Interviewer: The target is a DUF7660 family protein from Pseudomonadota: MNKVNFEESIKHIESRDDFVGFVRALKNDLLLDPESWENPTLEEFLEALSSWTEDMDGYYKNNNLPMPTDIPWSRFAEILLASKYYE

The starting binder is a 72-residue minibinder: SEERRRIDRMQRILARLPSDQLDPERARRIAEEIVEAQGPAFGVPGKTLEEIGADRRAIRERVLREYGVEVR

Folding the sequences together gives this model.
């Protein structure tokens, strides 16, 4: 398996160390596969992070998922992954 | 609201269009067409974050190509 499946990886994040590893993998993904990123610059990424965090209730509603009430390490990772794609 | 999110998406698209290639009216029409074609902000239920992004990029690139605008 040559490409990280970030969506699957998030399901296994429980600890701070898991999150650190996730972020390092995400950074490497930007370096190795920038064309897959909708938001490859810092400015674009931060805008997406802000916009996704404001809008994310719609994502959970559309997928029949519980509305989040906390920010465990896995949700933090999910927000970062969303920021790669959300425009 | 969904309307607010649609407006926000249009503004983000406008900010990324090549302003030196397009007059403001044409840029607005292109941005509106992209947002309309992409549909709801979160797409179809059951898609992953990656799939949502890929769909939205493909639509944006198709519309830009139809207008003769340089892609990314």
């Amino acid at each position: 398996m040559n490409k990280v499946n970030f969506e699957e990886s998030i399901k296994h994040i429980e600890s701070r160390d898991d999150f650190v590893g996730f972020v390092r993998a995400l950074k490497n993904d930007l370096l190795l596969d920038p064309e897959s990123w909708e938001n490859p610059t810092l400015e674009e990424f931060l805008e997406a992070l802000s916009s996704w965090t404001e809008d994310m209730d719609g994502y959970y509603k559309n997928n029949n998922l519980p509305m989040p009430t906390d920010i465990p390490w896995s949700r933090f990772a999910e927000i970062l992954l969303a920021s790669k794609y959300y425009e | 609201s969904e309307e607010r999110r649609r407006i926000d998406r249009m503004q983000r698209i406008l900010a990324r269009l090549p302003s030196d290639q397009l007059d403001p009216e044409r840029a607005r029409r292109i941005a509106e067409e992209i947002v309309e074609a992409q549909g709801p902000a979160f797409g179809v239920p059951g898609k992953t974050l990656e799939e949502i992004g890929a769909d939205r990029r493909a639509i944006r690139e198709r519309v830009l190509r139809e207008y003769g605008v340089e892609v990314r």

What is the site like?

Designer: The target offers an acidic surface, including Glu38, Glu47, Asp55 and Glu87, beside an aromatic patch of Trp52, Tyr59, Tyr85 and Tyr86. Every structure and outcome here is computed, not measured.

Interviewer: Determine whether binding rises after the binder substitutions p.Arg4Lys and p.Glu50Met.

Designer: No, it is predicted to fall. In the starting design, Arg4 grazes target Glu54 and Glu50 rests against target Tyr85. The variant has no reliable placement, so the cause is unclear.

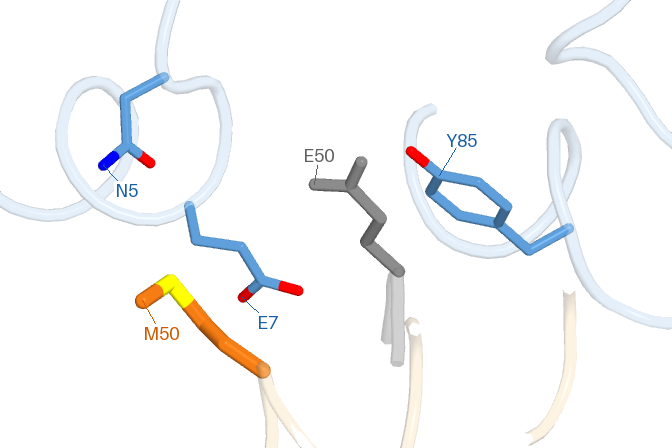
The p.Glu50Met variant laid onto the earlier pose near target Glu7 and Tyr85, with the old side chain gray, the new orange and target residues blue. These views use one predicted model apiece and draw its polar contacts as dashes; the text follows the consensus of the predictions, so the two can differ.

Interviewer: Would p.Glu2Lys with p.Pro18Tyr help or hurt the interaction?

Designer: Help, the prediction says, making this the running best. Binder Glu2 has no stable contact, whereas Lys2 lies against target Glu54 and forms a salt bridge with Asp55. Position 18 makes no lasting contact either way. Reversing the charge beside two acids plausibly helps, though the substitutions are not separated.

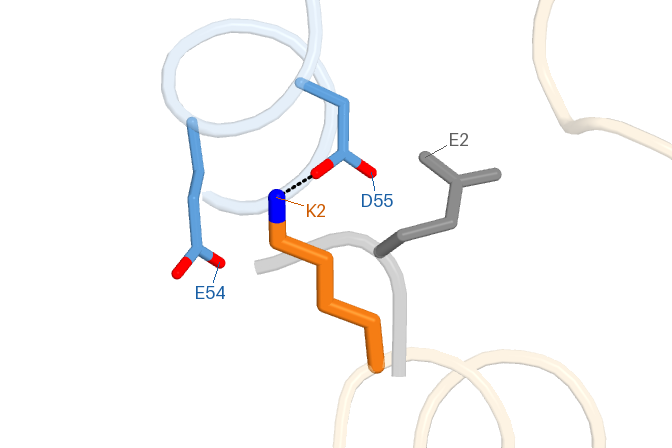
p.Glu2Lys by target Glu54 and Asp55, with the old binder laid onto the new pose.

Interviewer: True or false: a variant with p.Arg16Gln and p.Arg57Leu binds about as well as the running best.

Designer: False; predicted binding is far worse. Binder Arg16 pairs with target Glu44, and Arg57 with target Glu38. Neutral replacements cannot form those salt bridges, which may be why no convincing pose emerges.

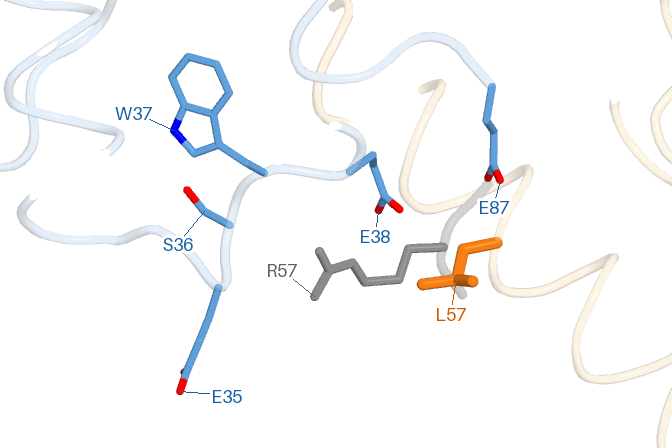
p.Arg57Leu near target Glu35 and Glu38.

Interviewer: Would p.Pro45Asn with p.Glu50Trp be expected to raise or lower binding?

Designer: Lower it, most likely. In the binder's loop, Asn45 hydrogen-bonds to the backbone of target Asn62, a residue the proline only leans on. Trp50 keeps the glutamate's contacts with target Glu7 and Tyr85. Binder Arg9 loses its salt bridge to target Glu47, but the local contacts don't explain the decline.

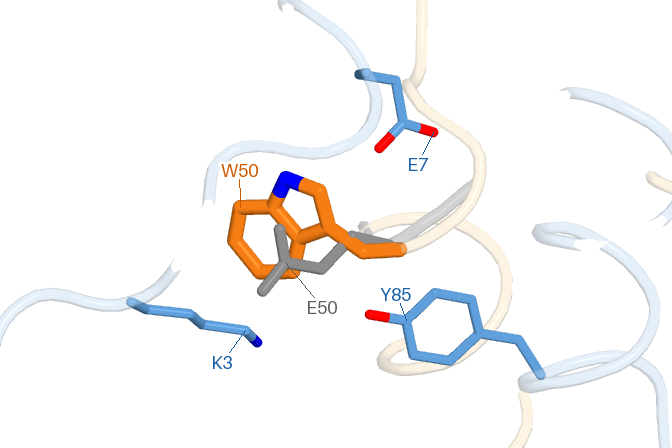
p.Glu50Trp near target Glu7 and Tyr85.

Interviewer: Judge p.Met10Ile with p.Arg57Tyr: does binding drop?

Designer: Yes, sharply in the prediction, with no dependable pose. Binder Met10 touches target Glu87, while Arg57 bonds to the backbone of target Glu35 and pairs with Glu38. Tyrosine is long but uncharged, so the missing charge is again a suspect.

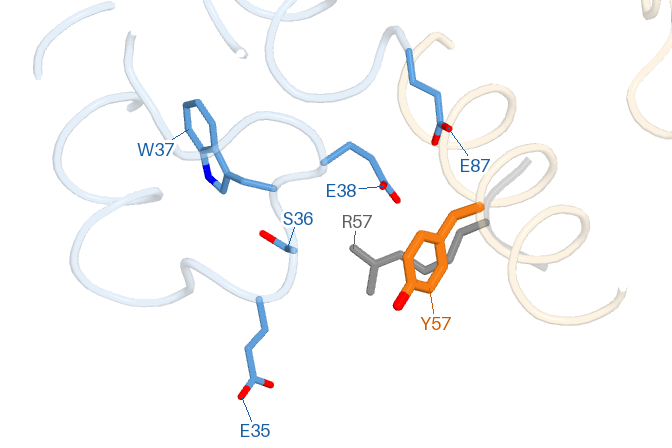
p.Arg57Tyr near target Glu35 and Glu38.

Interviewer: Does binding rise after p.Gln38Arg and p.Phe42Asn?

Designer: Yes, the predicted rise is large, and this becomes the running best. Binder Gln38 only brushes target Glu87; Arg38 forms a salt bridge and a backbone hydrogen bond with it. Asn42 gives up the phenylalanine's packing on target Asp55 and Gly58 and just reaches Asn62. The new ion pair is an appealing explanation, but either substitution could contribute.

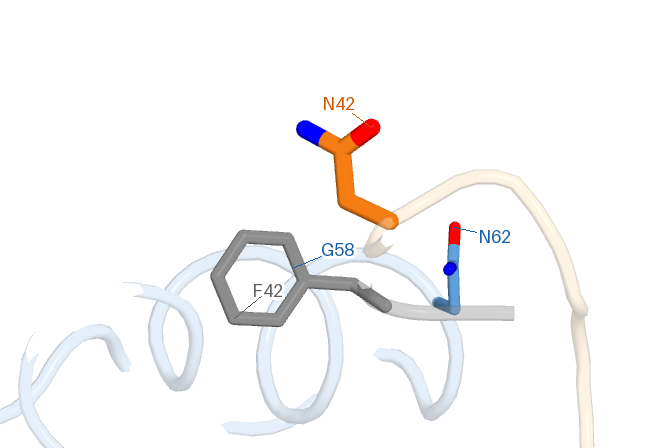
p.Phe42Asn near target Gly58 and Asn62, with the old binder laid onto the new pose.

Interviewer: Would p.Arg12Glu with p.Ile52Leu help or hurt?

Designer: Hurt, badly, by the prediction. Binder Arg12 pairs with target Glu47, while Glu12 finds no partner on that acidic face. Binder Ile52 touches both Tyr59 and Tyr86 of the target; leucine, branching differently, keeps only Tyr59. Charge and fit may both suffer.

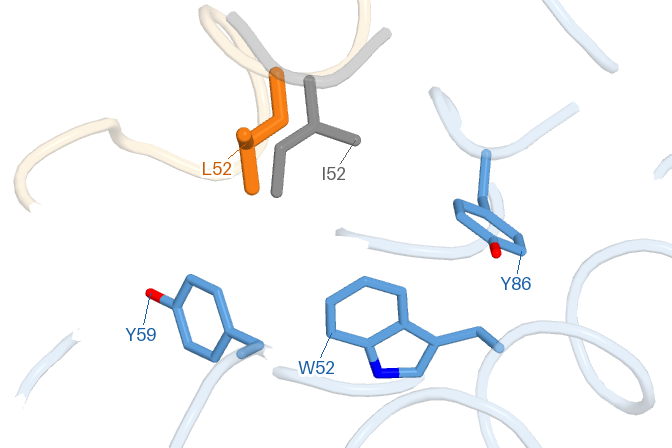
p.Ile52Leu near target Trp52, Tyr59 and Tyr86.

Interviewer: Claim: p.Thr48Ser with p.Ile52Ser leaves binding about equal. True or false?

Designer: False; the variant is predicted to bind much worse. Binder position 48 skims target Glu7 with either residue, but small, polar Ser52 loses both tyrosines. Leaving those rings uncovered probably costs hydrophobic packing.

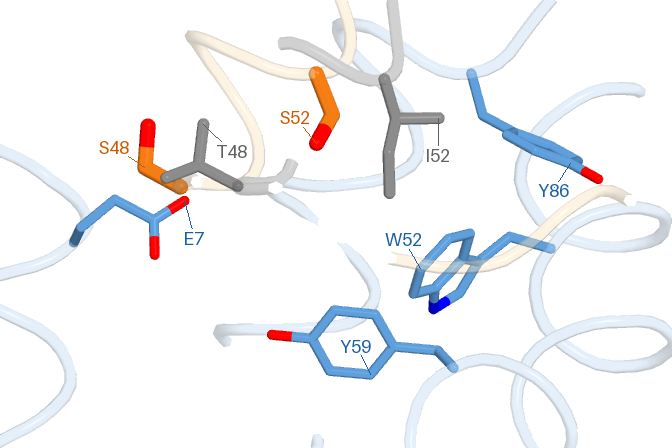
p.Ile52Ser and p.Thr48Ser near target Glu7, Tyr59 and Tyr86.

Interviewer: Relative to the running best, would p.Arg9Gln with p.Lys47Arg raise or lower predicted binding?

Designer: Raise it, most likely, so both carry forward. Binder Arg9 hydrogen-bonds to target Asn39 and the Tyr86 backbone; the shorter Gln9 bonds to Glu43 instead and still lies against Glu47. Binder position 47 keeps its backbone bond to target Asn63. Binder Ile13 also gains contact with target Glu44, so the first helix may sit better.

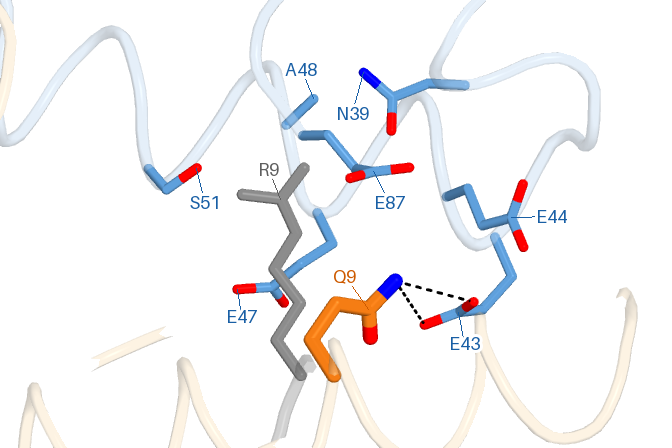
p.Arg9Gln near target Asn39, Glu43 and Glu47.

Interviewer: Judge p.Arg38Leu with p.Asn42His: does binding drop?

Designer: Yes, the computed drop is steep. Binder Leu38 loses both of the arginine's bonds to target Glu87. In the running best, Asn42 now hydrogen-bonds to target Asn62 and the Asp55 backbone and touches Gly58 and Tyr59; His42 retains only Gly58. Either loss could matter.

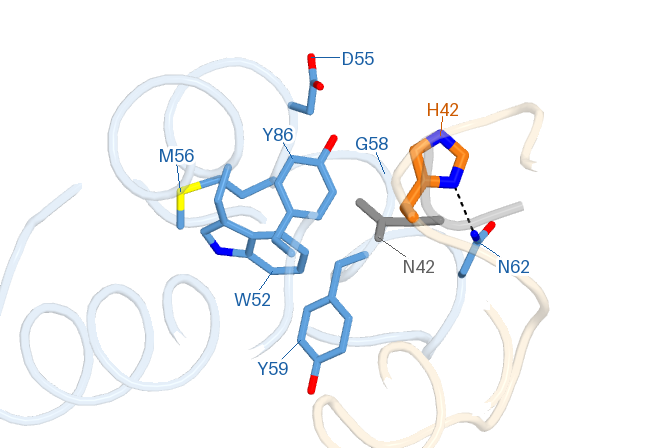
p.Asn42His near target Asp55, Gly58, Tyr59 and Asn62.

Interviewer: Determine whether binding rises after p.Gln9Arg and p.Asn42Phe.

Designer: No, it is predicted to fall a long way. Binder Arg9 recovers its earlier contacts but loses target Glu43. Phe42 adds packing on target Trp52 and Tyr86 but lacks the bond to the Asp55 backbone. Binder Lys2 also loses its salt bridge to that aspartate. Extra aromatic contact apparently does not guarantee a better interface.

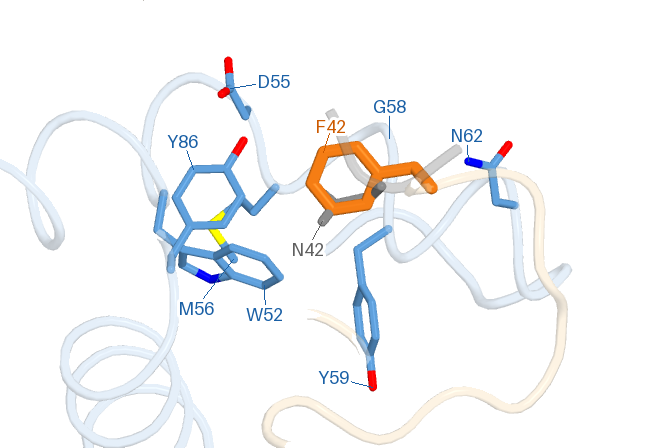
p.Asn42Phe near target Trp52, Asp55, Tyr59 and Tyr86.

Interviewer: Would p.Glu50Ile with p.Gly53Asn help or hurt?

Designer: Hurt, considerably, in the model. Binder Ile50 keeps the glutamate's contacts and adds packing on target Glu7. Asn53 presses on target Tyr85, which the glycine hardly reaches. Yet binder Leu49 loses packing on Glu7, and Arg47 its bond to target Asn63, so the new side chains may nudge this region out of place.

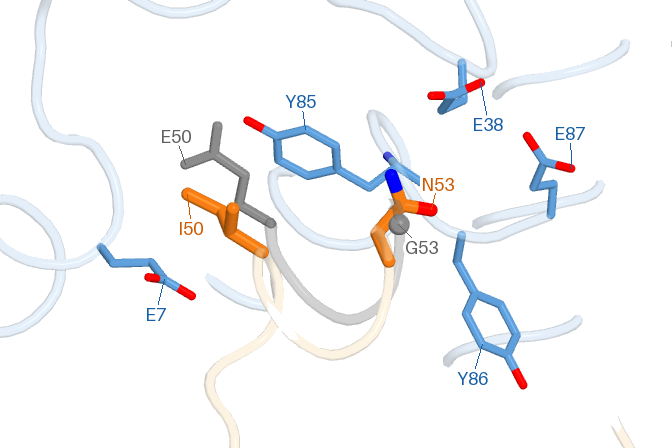
p.Glu50Ile and p.Gly53Asn near target Glu7 and Tyr85.

Interviewer: Claim: a variant with p.Ala41Pro and p.Pro45Leu binds about as well as the running best. True or false?

Designer: True, about equally as predicted, and neither is kept. Binder Pro41 touches target Asp55 as the alanine does, and Leu45 gives up only a faint contact with target Asn62. The loop seems to tolerate this pair.

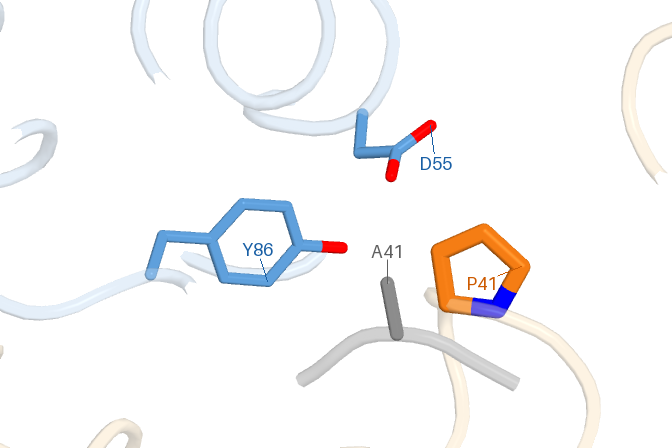
p.Ala41Pro near target Asp55 and Tyr86.

Interviewer: Would p.Arg12Ile with p.Arg57Asp be expected to raise or lower binding?

Designer: Lower it greatly, with no credible pose. Binder Arg12, now paired with target Glu43, loses its charge, and Asp57 would put an acid near target Glu38. Lost attraction and added repulsion are plausible causes.

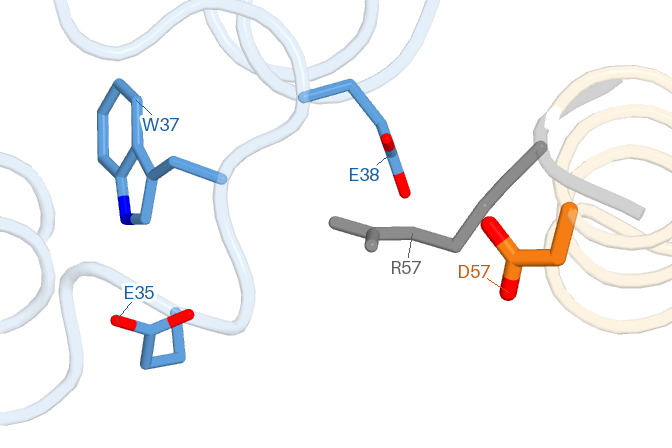
The p.Arg57Asp variant laid onto the earlier pose near target Glu35, Trp37 and Glu38.

Interviewer: Judge p.Arg12Lys with p.Arg60Glu: does binding drop?

Designer: Yes, a large drop is predicted. Binder Lys12 preserves the salt bridge to target Glu43. Arg60 bridges target Glu38 and Glu87, whereas Glu60 sets a negative charge beside both, making it the likelier culprit.

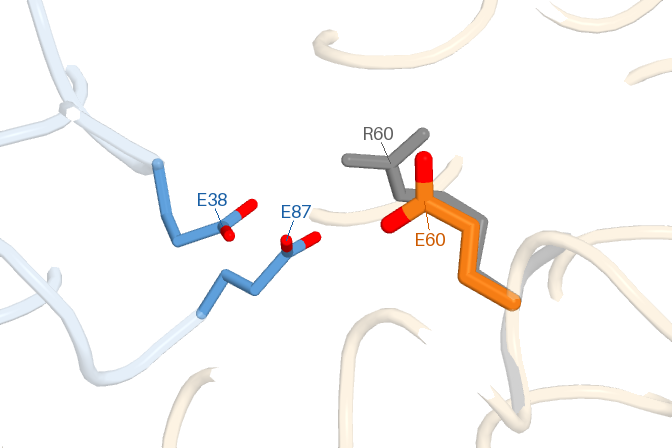
p.Arg60Glu near target Glu38 and Glu87.

Interviewer: Does binding rise after p.Glu50His and p.Arg60Asp?

Designer: No, predicted binding falls heavily, and the variant has no trustworthy placement. Binder Glu50 contacts target Glu7 and Tyr85, but histidine's effect there is unknown. Asp60 replaces two salt bridges with a like charge, which probably repels.

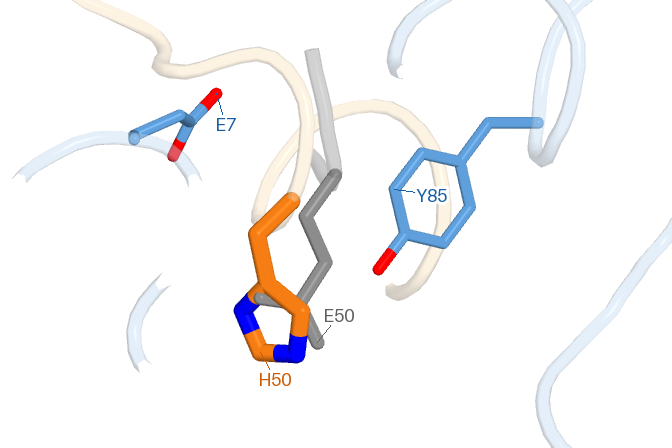
p.Glu50His near target Glu7 and Tyr85.

Interviewer: Which design is best overall?

Designer: The one carrying p.Glu2Lys, p.Arg9Gln, p.Pro18Tyr, p.Gln38Arg, p.Phe42Asn and p.Lys47Arg. It has a confidently modelled interface and far better predicted binding than the start: SKERRRIDQMQRILARLYSDQLDPERARRIAEEIVEARGPANGVPGRTLEEIGADRRAIRERVLREYGVEVR

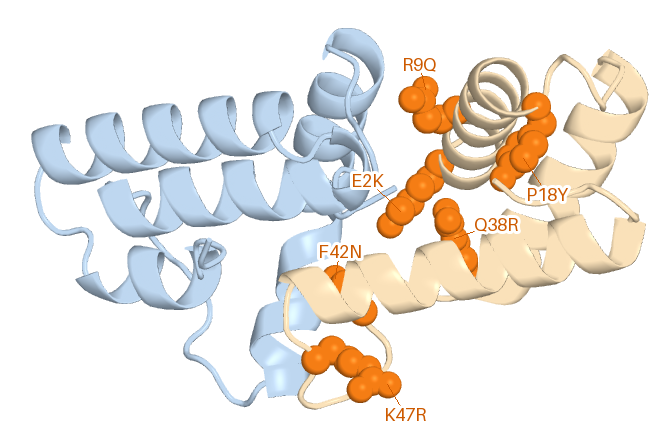
The whole final complex, with the target pale blue, the binder pale orange and side chains that differ from the start as orange spheres.

Interviewer: What does this target want from a binder?

Designer: The predictions favor long, positive side chains facing its acids. Binder Lys2, Arg5 and Arg6 meet target Glu54 and Asp55; binder Arg12 and Arg16 meet target Glu43 and Glu44; and binder Arg38, Arg57 and Arg60 surround target Glu38 and Glu87. The target's aromatic patch suits aliphatic packing from binder Leu49 and Ile52. At binder positions 9 and 42, the favored design uses neutral amides that hydrogen-bond.

The predictions argue against acids at binder positions 12, 57 and 60, removing the charge at 16, 38 or 57, and reshaping Ile52. Every variant replacing Glu50 also fares worse, for unclear reasons. Because substitutions come in pairs, each single-position preference remains an inference.